Mutations in a minibinder against a gammaproteobacterial sulfurtransferase

The target was a sulfurtransferase from Gammaproteobacteria.

Target sequence: MAVSASVQLPDGRSLALDEHGYLTDWTAWDGAVAEALARVDGMELTEAHWQVIELLRDYYRQYEIAPPMRALVGALKRRRPDLASSRVLYRLFPEGPARQASRYAGLPIPVSCI

Starting binder sequence: SVREEFEEFVKENGLAEKEYDFAKILKRSIFHGPDGLEVFAEEDPEAKELYEKFKDKIEELKRKAQ

A model of the two together, with the target as the first chain:
Amino acid sequence: MAVSASVQLPDGRSLALDEHGYLTDWTAWDGAVAEALARVDGMELTEAHWQVIELLRDYYRQYEIAPPMRALVGALKRRRPDLASSRVLYRLFPEGPARQASRYAGLPIPVSCI
Amino acid sequence: SVREEFEEFVKENGLAEKEYDFAKILKRSIFHGPDGLEVFAEEDPEAKELYEKFKDKIEELKRKAQ
């Protein structure tokens, strides 16, 4: 299990991460945070990635939970049905869409069993 | 280890060659929770067939990983 104390941004900010690499203060998030976290994984965020990330943040603003996989797919069916499948989502986020996208979105780790 | 058993299972059944997406989602489900695989099996008939075919082995690996 990788533990990271902070993420360093090109603009000089240093933001706190929890023991699993998740941003501790979701309100401090912006696109630079997402890009910095994705870059640690060697990933460049495409339009499709951003649509998922933004949907996750919209979901969190409304429900105050990071959506598990079922809720993510369900929410995507309305907004971007072309992204609303496991095959597409796991190709976009190989480490697990709900977990990986929530991390880039600066949200807490999803409740995987609920 | 359970990870070695998983990799041998994948190799022995040709899943990495034929069903790369299934093998990847299965790995995440075994080691990080069952949510992703069940959702995939509900949406994809080929995934459902594989899930049902290997159900006993999948449950064995999930039990050992926890």

All structures and binding changes came from computational modelling of the interface, and none was measured.

1. The first design carried p.Phe40Arg, in helix 3 of the binder, and ranked far worse than the start. Phe40 had rested against target Ser86 and Arg87, whereas the mutant could not be placed reliably on the target. Replacing an aromatic ring with a positive charge beside Arg87 probably exchanged useful packing for repulsion.

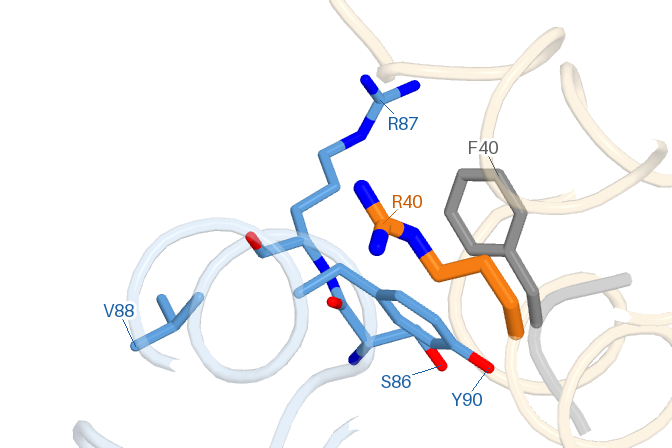
The p.Phe40Arg variant laid onto the earlier pose, with the old side chain gray, the new one orange, and target Ser86, Arg87, Val88 and Tyr90 blue. Dashes in these pictures mark polar contacts in a single prediction; the description keeps to bonds found in a majority of the models.

2. The loop mutation p.Pro34Asp was predicted to improve binding and entered the running best. Pro34 had only grazed target Cys113, and Asp34 made similarly faint contact with target Tyr90. However, binder Asp35 gained a hydrogen bond to the backbone of target Arg70, suggesting that the loop settled more favorably without the proline.

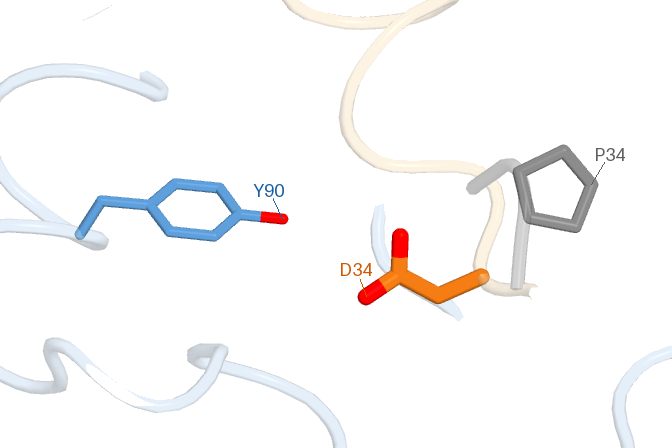
The p.Pro34Asp mutation near target Tyr90, with the old binder laid onto the new pose.

3. With p.Phe40Gln in helix 3, the binder was predicted to bind far more weakly than the running best. No dependable binding geometry remained once the ring against target Ser86 and Arg87 was gone. Since neutral glutamine also failed, lost aromatic packing seemed a better explanation for both position 40 results than charge alone.

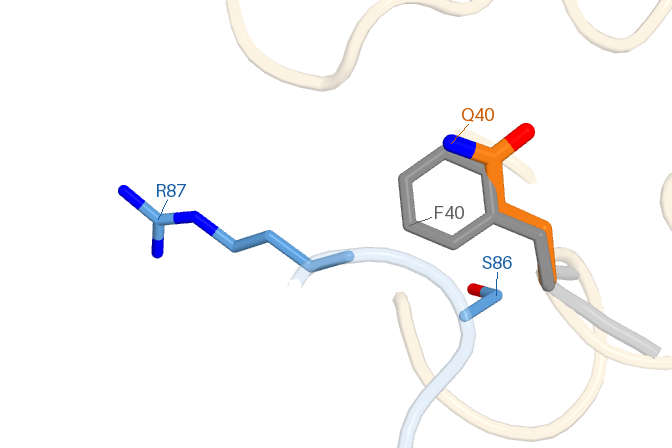
The p.Phe40Gln mutation beside target Ser86 and Arg87.

4. The neighboring mutation p.Val39Ile ranked far worse. Val39 had nestled against target Met69 and Arg70, but the isoleucine design yielded no convincing complex. Both side chains are hydrophobic and beta-branched, so the site probably lacked room for an extra carbon.

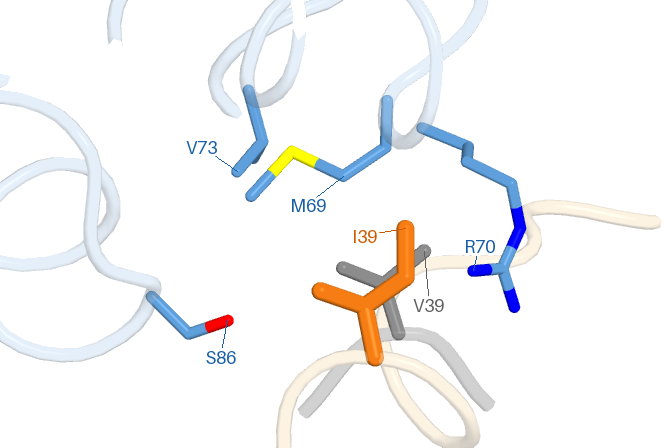
The p.Val39Ile mutation with target Met69, Arg70, Val73 and Ser86.

5. In the loop before helix 3, p.Asp35Gln was predicted to impair binding. Asp35 had lain against target Met69 and hydrogen-bonded to the backbone of both Met69 and Arg70. Glutamine kept only the bond to Arg70, suggesting that a longer, neutral side chain suited this stretch of backbone less well than a short carboxylate.

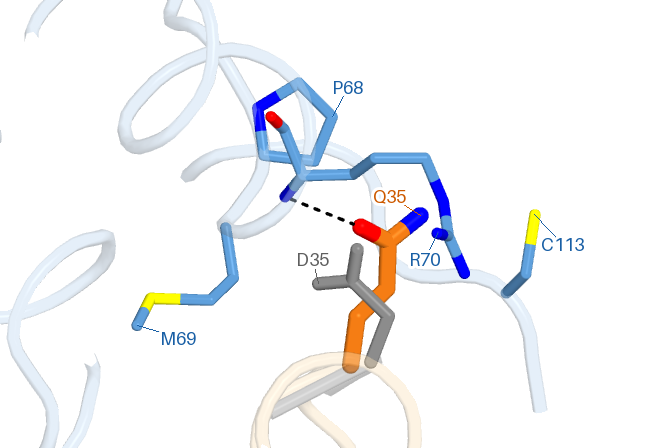
The p.Asp35Gln mutation with target Pro68, Met69, Arg70 and Cys113.

6. At the same position, p.Asp35Glu ranked far worse. Glutamate contacted target Arg70 and formed a salt bridge with it, but gave up the backbone hydrogen bonds. Among other shifts, binder Asp21 lost its salt bridges to target Arg87 and Arg91. Keeping the charge was evidently insufficient, and the added length may have displaced the binder.

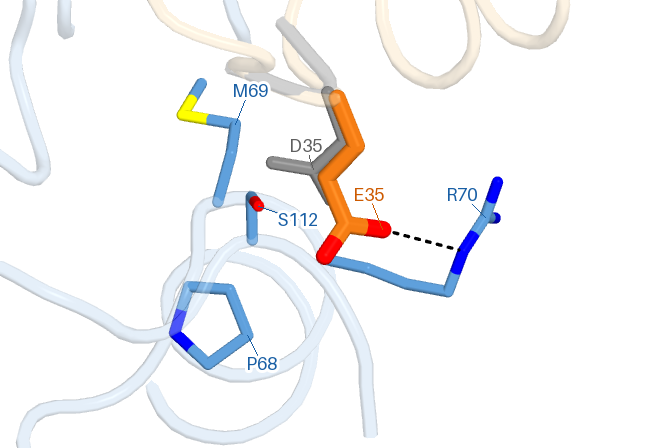
The p.Asp35Glu mutation with target Pro68, Met69, Arg70 and Ser112.

7. The design carrying p.Ile25Val, in helix 2, was predicted to bind more weakly. Valine still touched target Tyr90, but binder Asp21 lost its salt bridges and binder Arg28 came close to the like charge of target Arg99. The smaller side chain may have changed how the helix sat on the target.

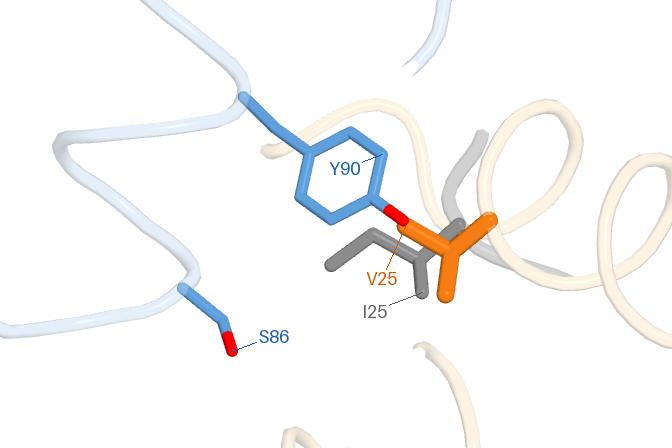
The p.Ile25Val mutation beside target Ser86 and Tyr90.

8. Introducing p.Gly36Ile into helix 3 was predicted to impair binding severely. Gly36 had lightly brushed target Met69, Ser86 and Tyr90, and with isoleucine the binder's placement became uncertain. The absence of a side chain probably allowed a close approach that isoleucine obstructed.

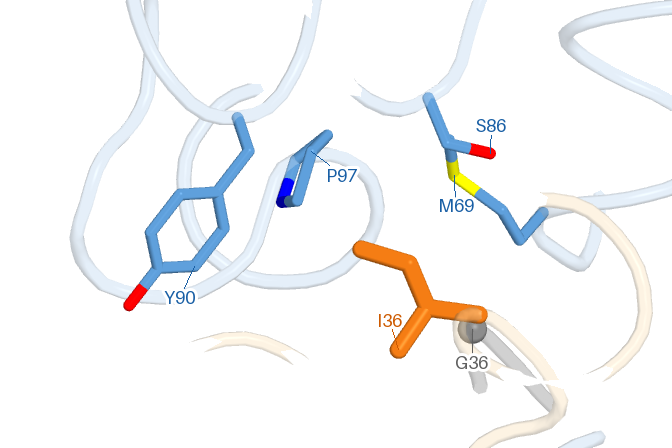
The p.Gly36Ile mutation among target Met69, Ser86, Tyr90 and Pro97.

9. The charge reversal p.Glu19Lys, in the loop before helix 2, ranked worse. Neither residue made a lasting contact with the target, so direct interactions did not explain the result. Longer-range repulsion from target Arg87 was one possibility.

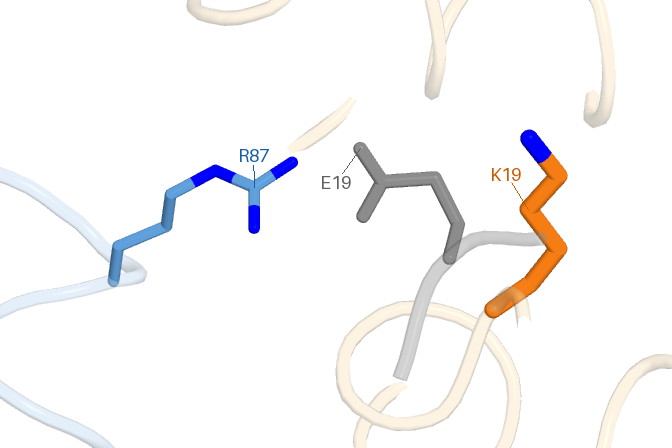
The p.Glu19Lys mutation near target Arg87.

10. The loop mutation p.Asp35Tyr gave a design predicted to bind far more weakly. Tyrosine leaned on target Cys113 and made neither backbone hydrogen bond to target Met69 or Arg70. Together with the glutamine and glutamate designs, this suggested that the position depended on those bonds, which aspartate had the right reach to make.

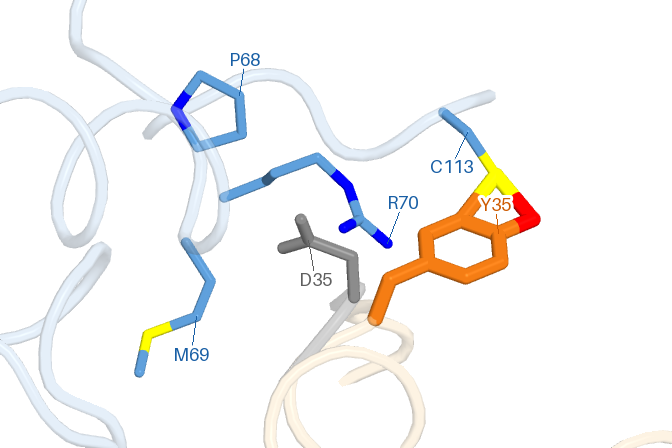
The p.Asp35Tyr mutation with target Pro68, Met69, Arg70 and Cys113.

11. In helix 2, p.Asp21Arg ranked far worse than the running best. Asp21 had formed salt bridges with target Arg87 and Arg91, and no trustworthy complex emerged for the mutant. An arginine facing this basic patch presumably turned attraction into repulsion.

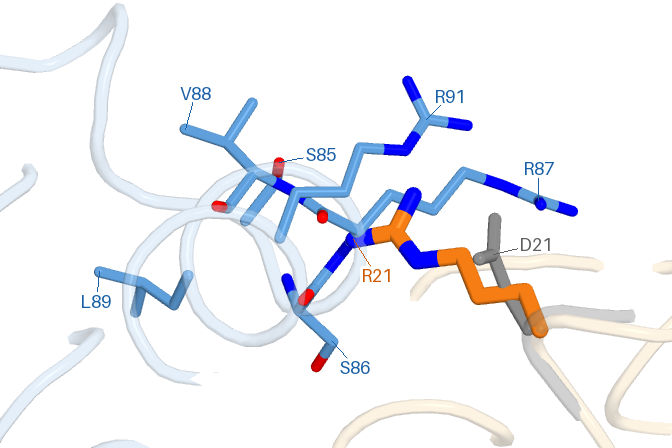
The p.Asp21Arg variant laid onto the earlier pose, with target residues including Ser86, Arg87 and Arg91.

12. The helix 3 mutation p.Glu43His was predicted to impair binding greatly. Glu43 had fitted against target Ser85 and Ser86, hydrogen-bonding to both the backbone and side chain of Ser86. The histidine design had no well-defined bound arrangement, probably because an imidazole could not reproduce the carboxylate's reach and pair of acceptor oxygens.

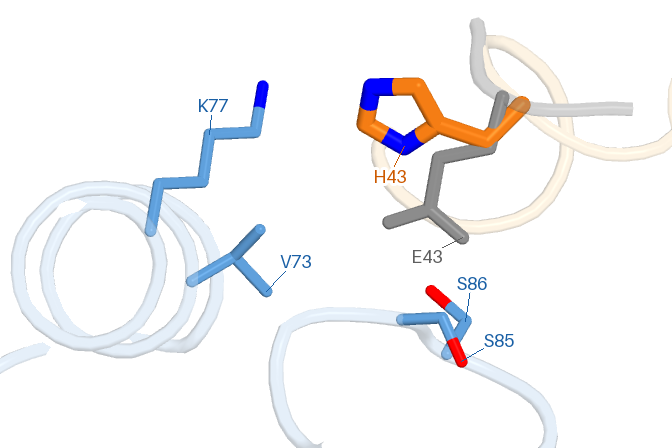
The p.Glu43His mutation with target Val73, Lys77, Ser85 and Ser86.

13. With p.Glu38Asn, also in helix 3, the binder was predicted to bind more weakly. Both residues only skimmed target Arg70, leaving the difference unexplained by contacts. The loss of negative charge near that arginine, or asparagine's lower helix propensity, may have contributed.

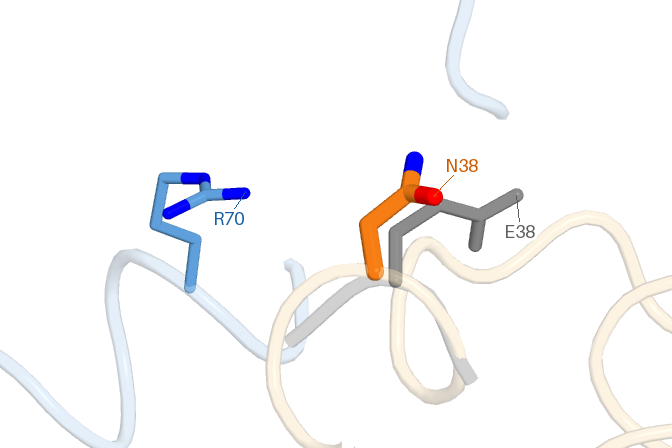
The p.Glu38Asn mutation near target Arg70.

14. At the start of helix 2, p.Tyr20Pro ranked better and joined p.Pro34Asp in the running best. Neither tyrosine nor proline engaged the target consistently, although binder His32 gained a hydrogen bond to target Arg99. The benefit was probably indirect, since proline is well tolerated at the beginning of a helix and can stiffen the backbone there.

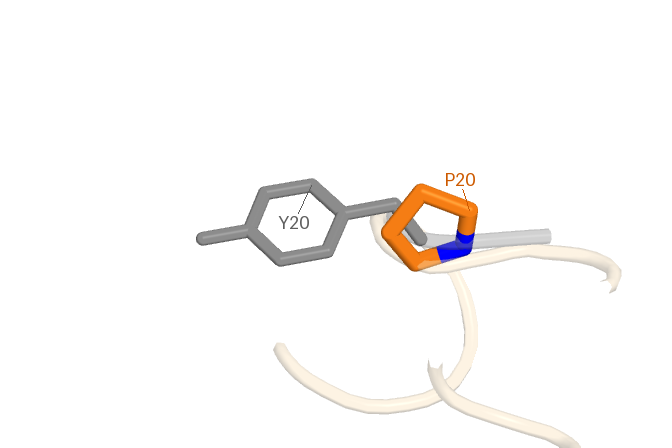
The p.Tyr20Pro mutation, with no target residue close enough to be drawn.

15. Further along helix 2, p.Arg28Asn was predicted to improve binding and was carried forward. Arg28 had contacted target Tyr90 and Glu95, forming a salt bridge with the latter. Asparagine kept the Tyr90 contact and hydrogen-bonded to the backbone of target Pro94 and Gly96. Binder Lys24 and Ile25 also gained packing against target Tyr90 and Ser86, respectively. The shorter, neutral residue may have let the helix sit closer, outweighing the lost salt bridge.

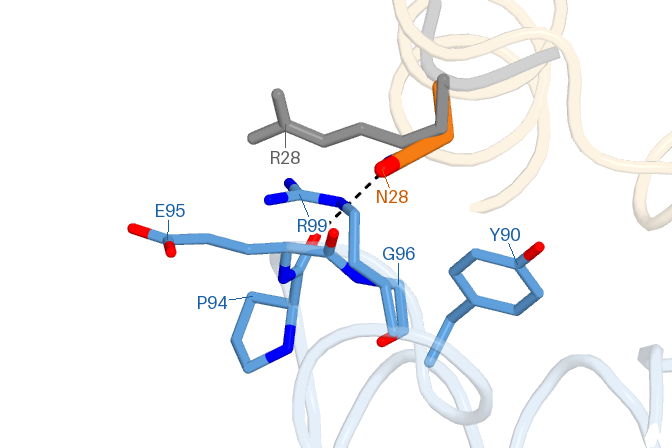
The p.Arg28Asn mutation with target Tyr90, Pro94, Glu95, Gly96 and Arg99.

16. The design adding the loop mutation p.Glu19Asp was predicted to bind more tightly and became the running best. By this stage Glu19 formed a salt bridge with target Arg87, which aspartate preserved. The contacts therefore did not account for the gain, though a shorter side chain may lose less freedom on pairing.

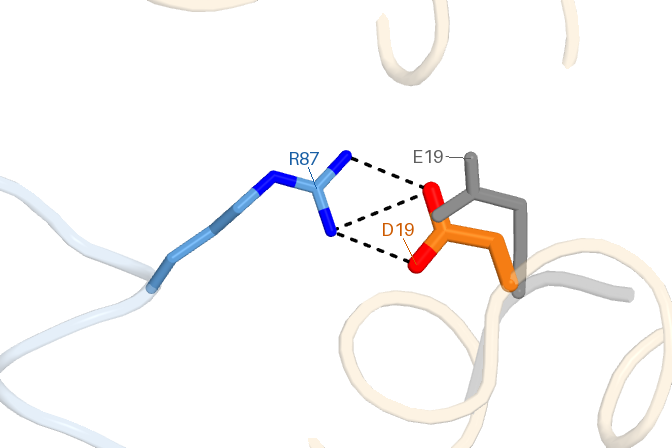
The p.Glu19Asp mutation beside target Arg87.

17. In helix 3, p.Glu42Val left predicted binding essentially unchanged and was not retained. Glu42 had formed a salt bridge with target Arg70, whereas valine made no persistent contact. That bridge apparently contributed little, as is common for ion pairs exposed to water.

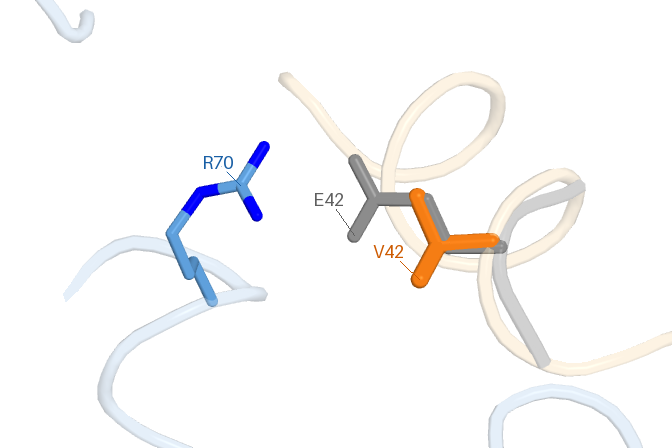
The p.Glu42Val mutation near target Arg70.

The best design overall carried p.Glu19Asp + p.Tyr20Pro + p.Arg28Asn + p.Pro34Asp. It ranked far better than the start, and its interface was predicted with confidence.

Final binder sequence: SVREEFEEFVKENGLAEKDPDFAKILKNSIFHGDDGLEVFAEEDPEAKELYEKFKDKIEELKRKAQ

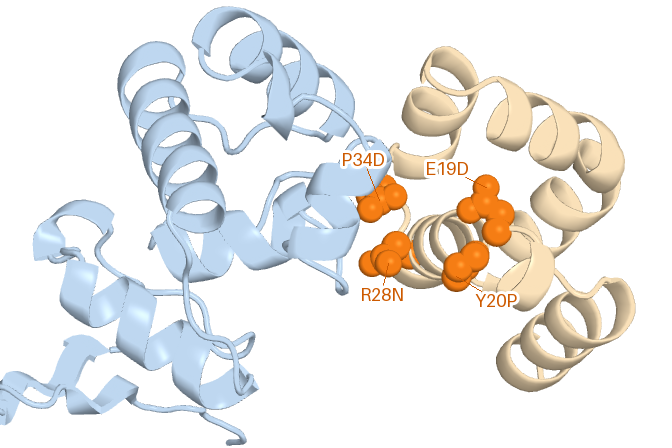
The final complex, with the target pale blue, the binder pale orange, and side chains that differ from the start as orange spheres.

The predictions favored a binder that met the target's basic patch, Arg87 and Arg91, with aspartates at positions 19 and 21. They also favored polar side chains sized to reach the target's backbone: binder Asn28 for Pro94 and Gly96, Asp35 for Met69 and Arg70, and Glu43 for Ser86. Packing was best served by binder Ile25 against target Ser86 and Tyr90, a compact Val39 against Met69 and Arg70, and an aromatic Phe40 against Ser86 and Arg87, with Gly36 apparently leaving room for close approach. Proline was preferred at binder position 20 and aspartate at 34, the latter hydrogen-bonding to target Tyr90 in the final complex.

In the binder, the predictions disfavored positive charge at 19 or 21, added bulk at 35, 36 or 39, a smaller residue at 25, asparagine at 38, and loss of the ring at 40 or the carboxylate at 43. Salt bridges varied in worth, with those at 28 and 42 appearing dispensable, so matching a side chain's length and shape to its site seemed at least as important as matching its charge.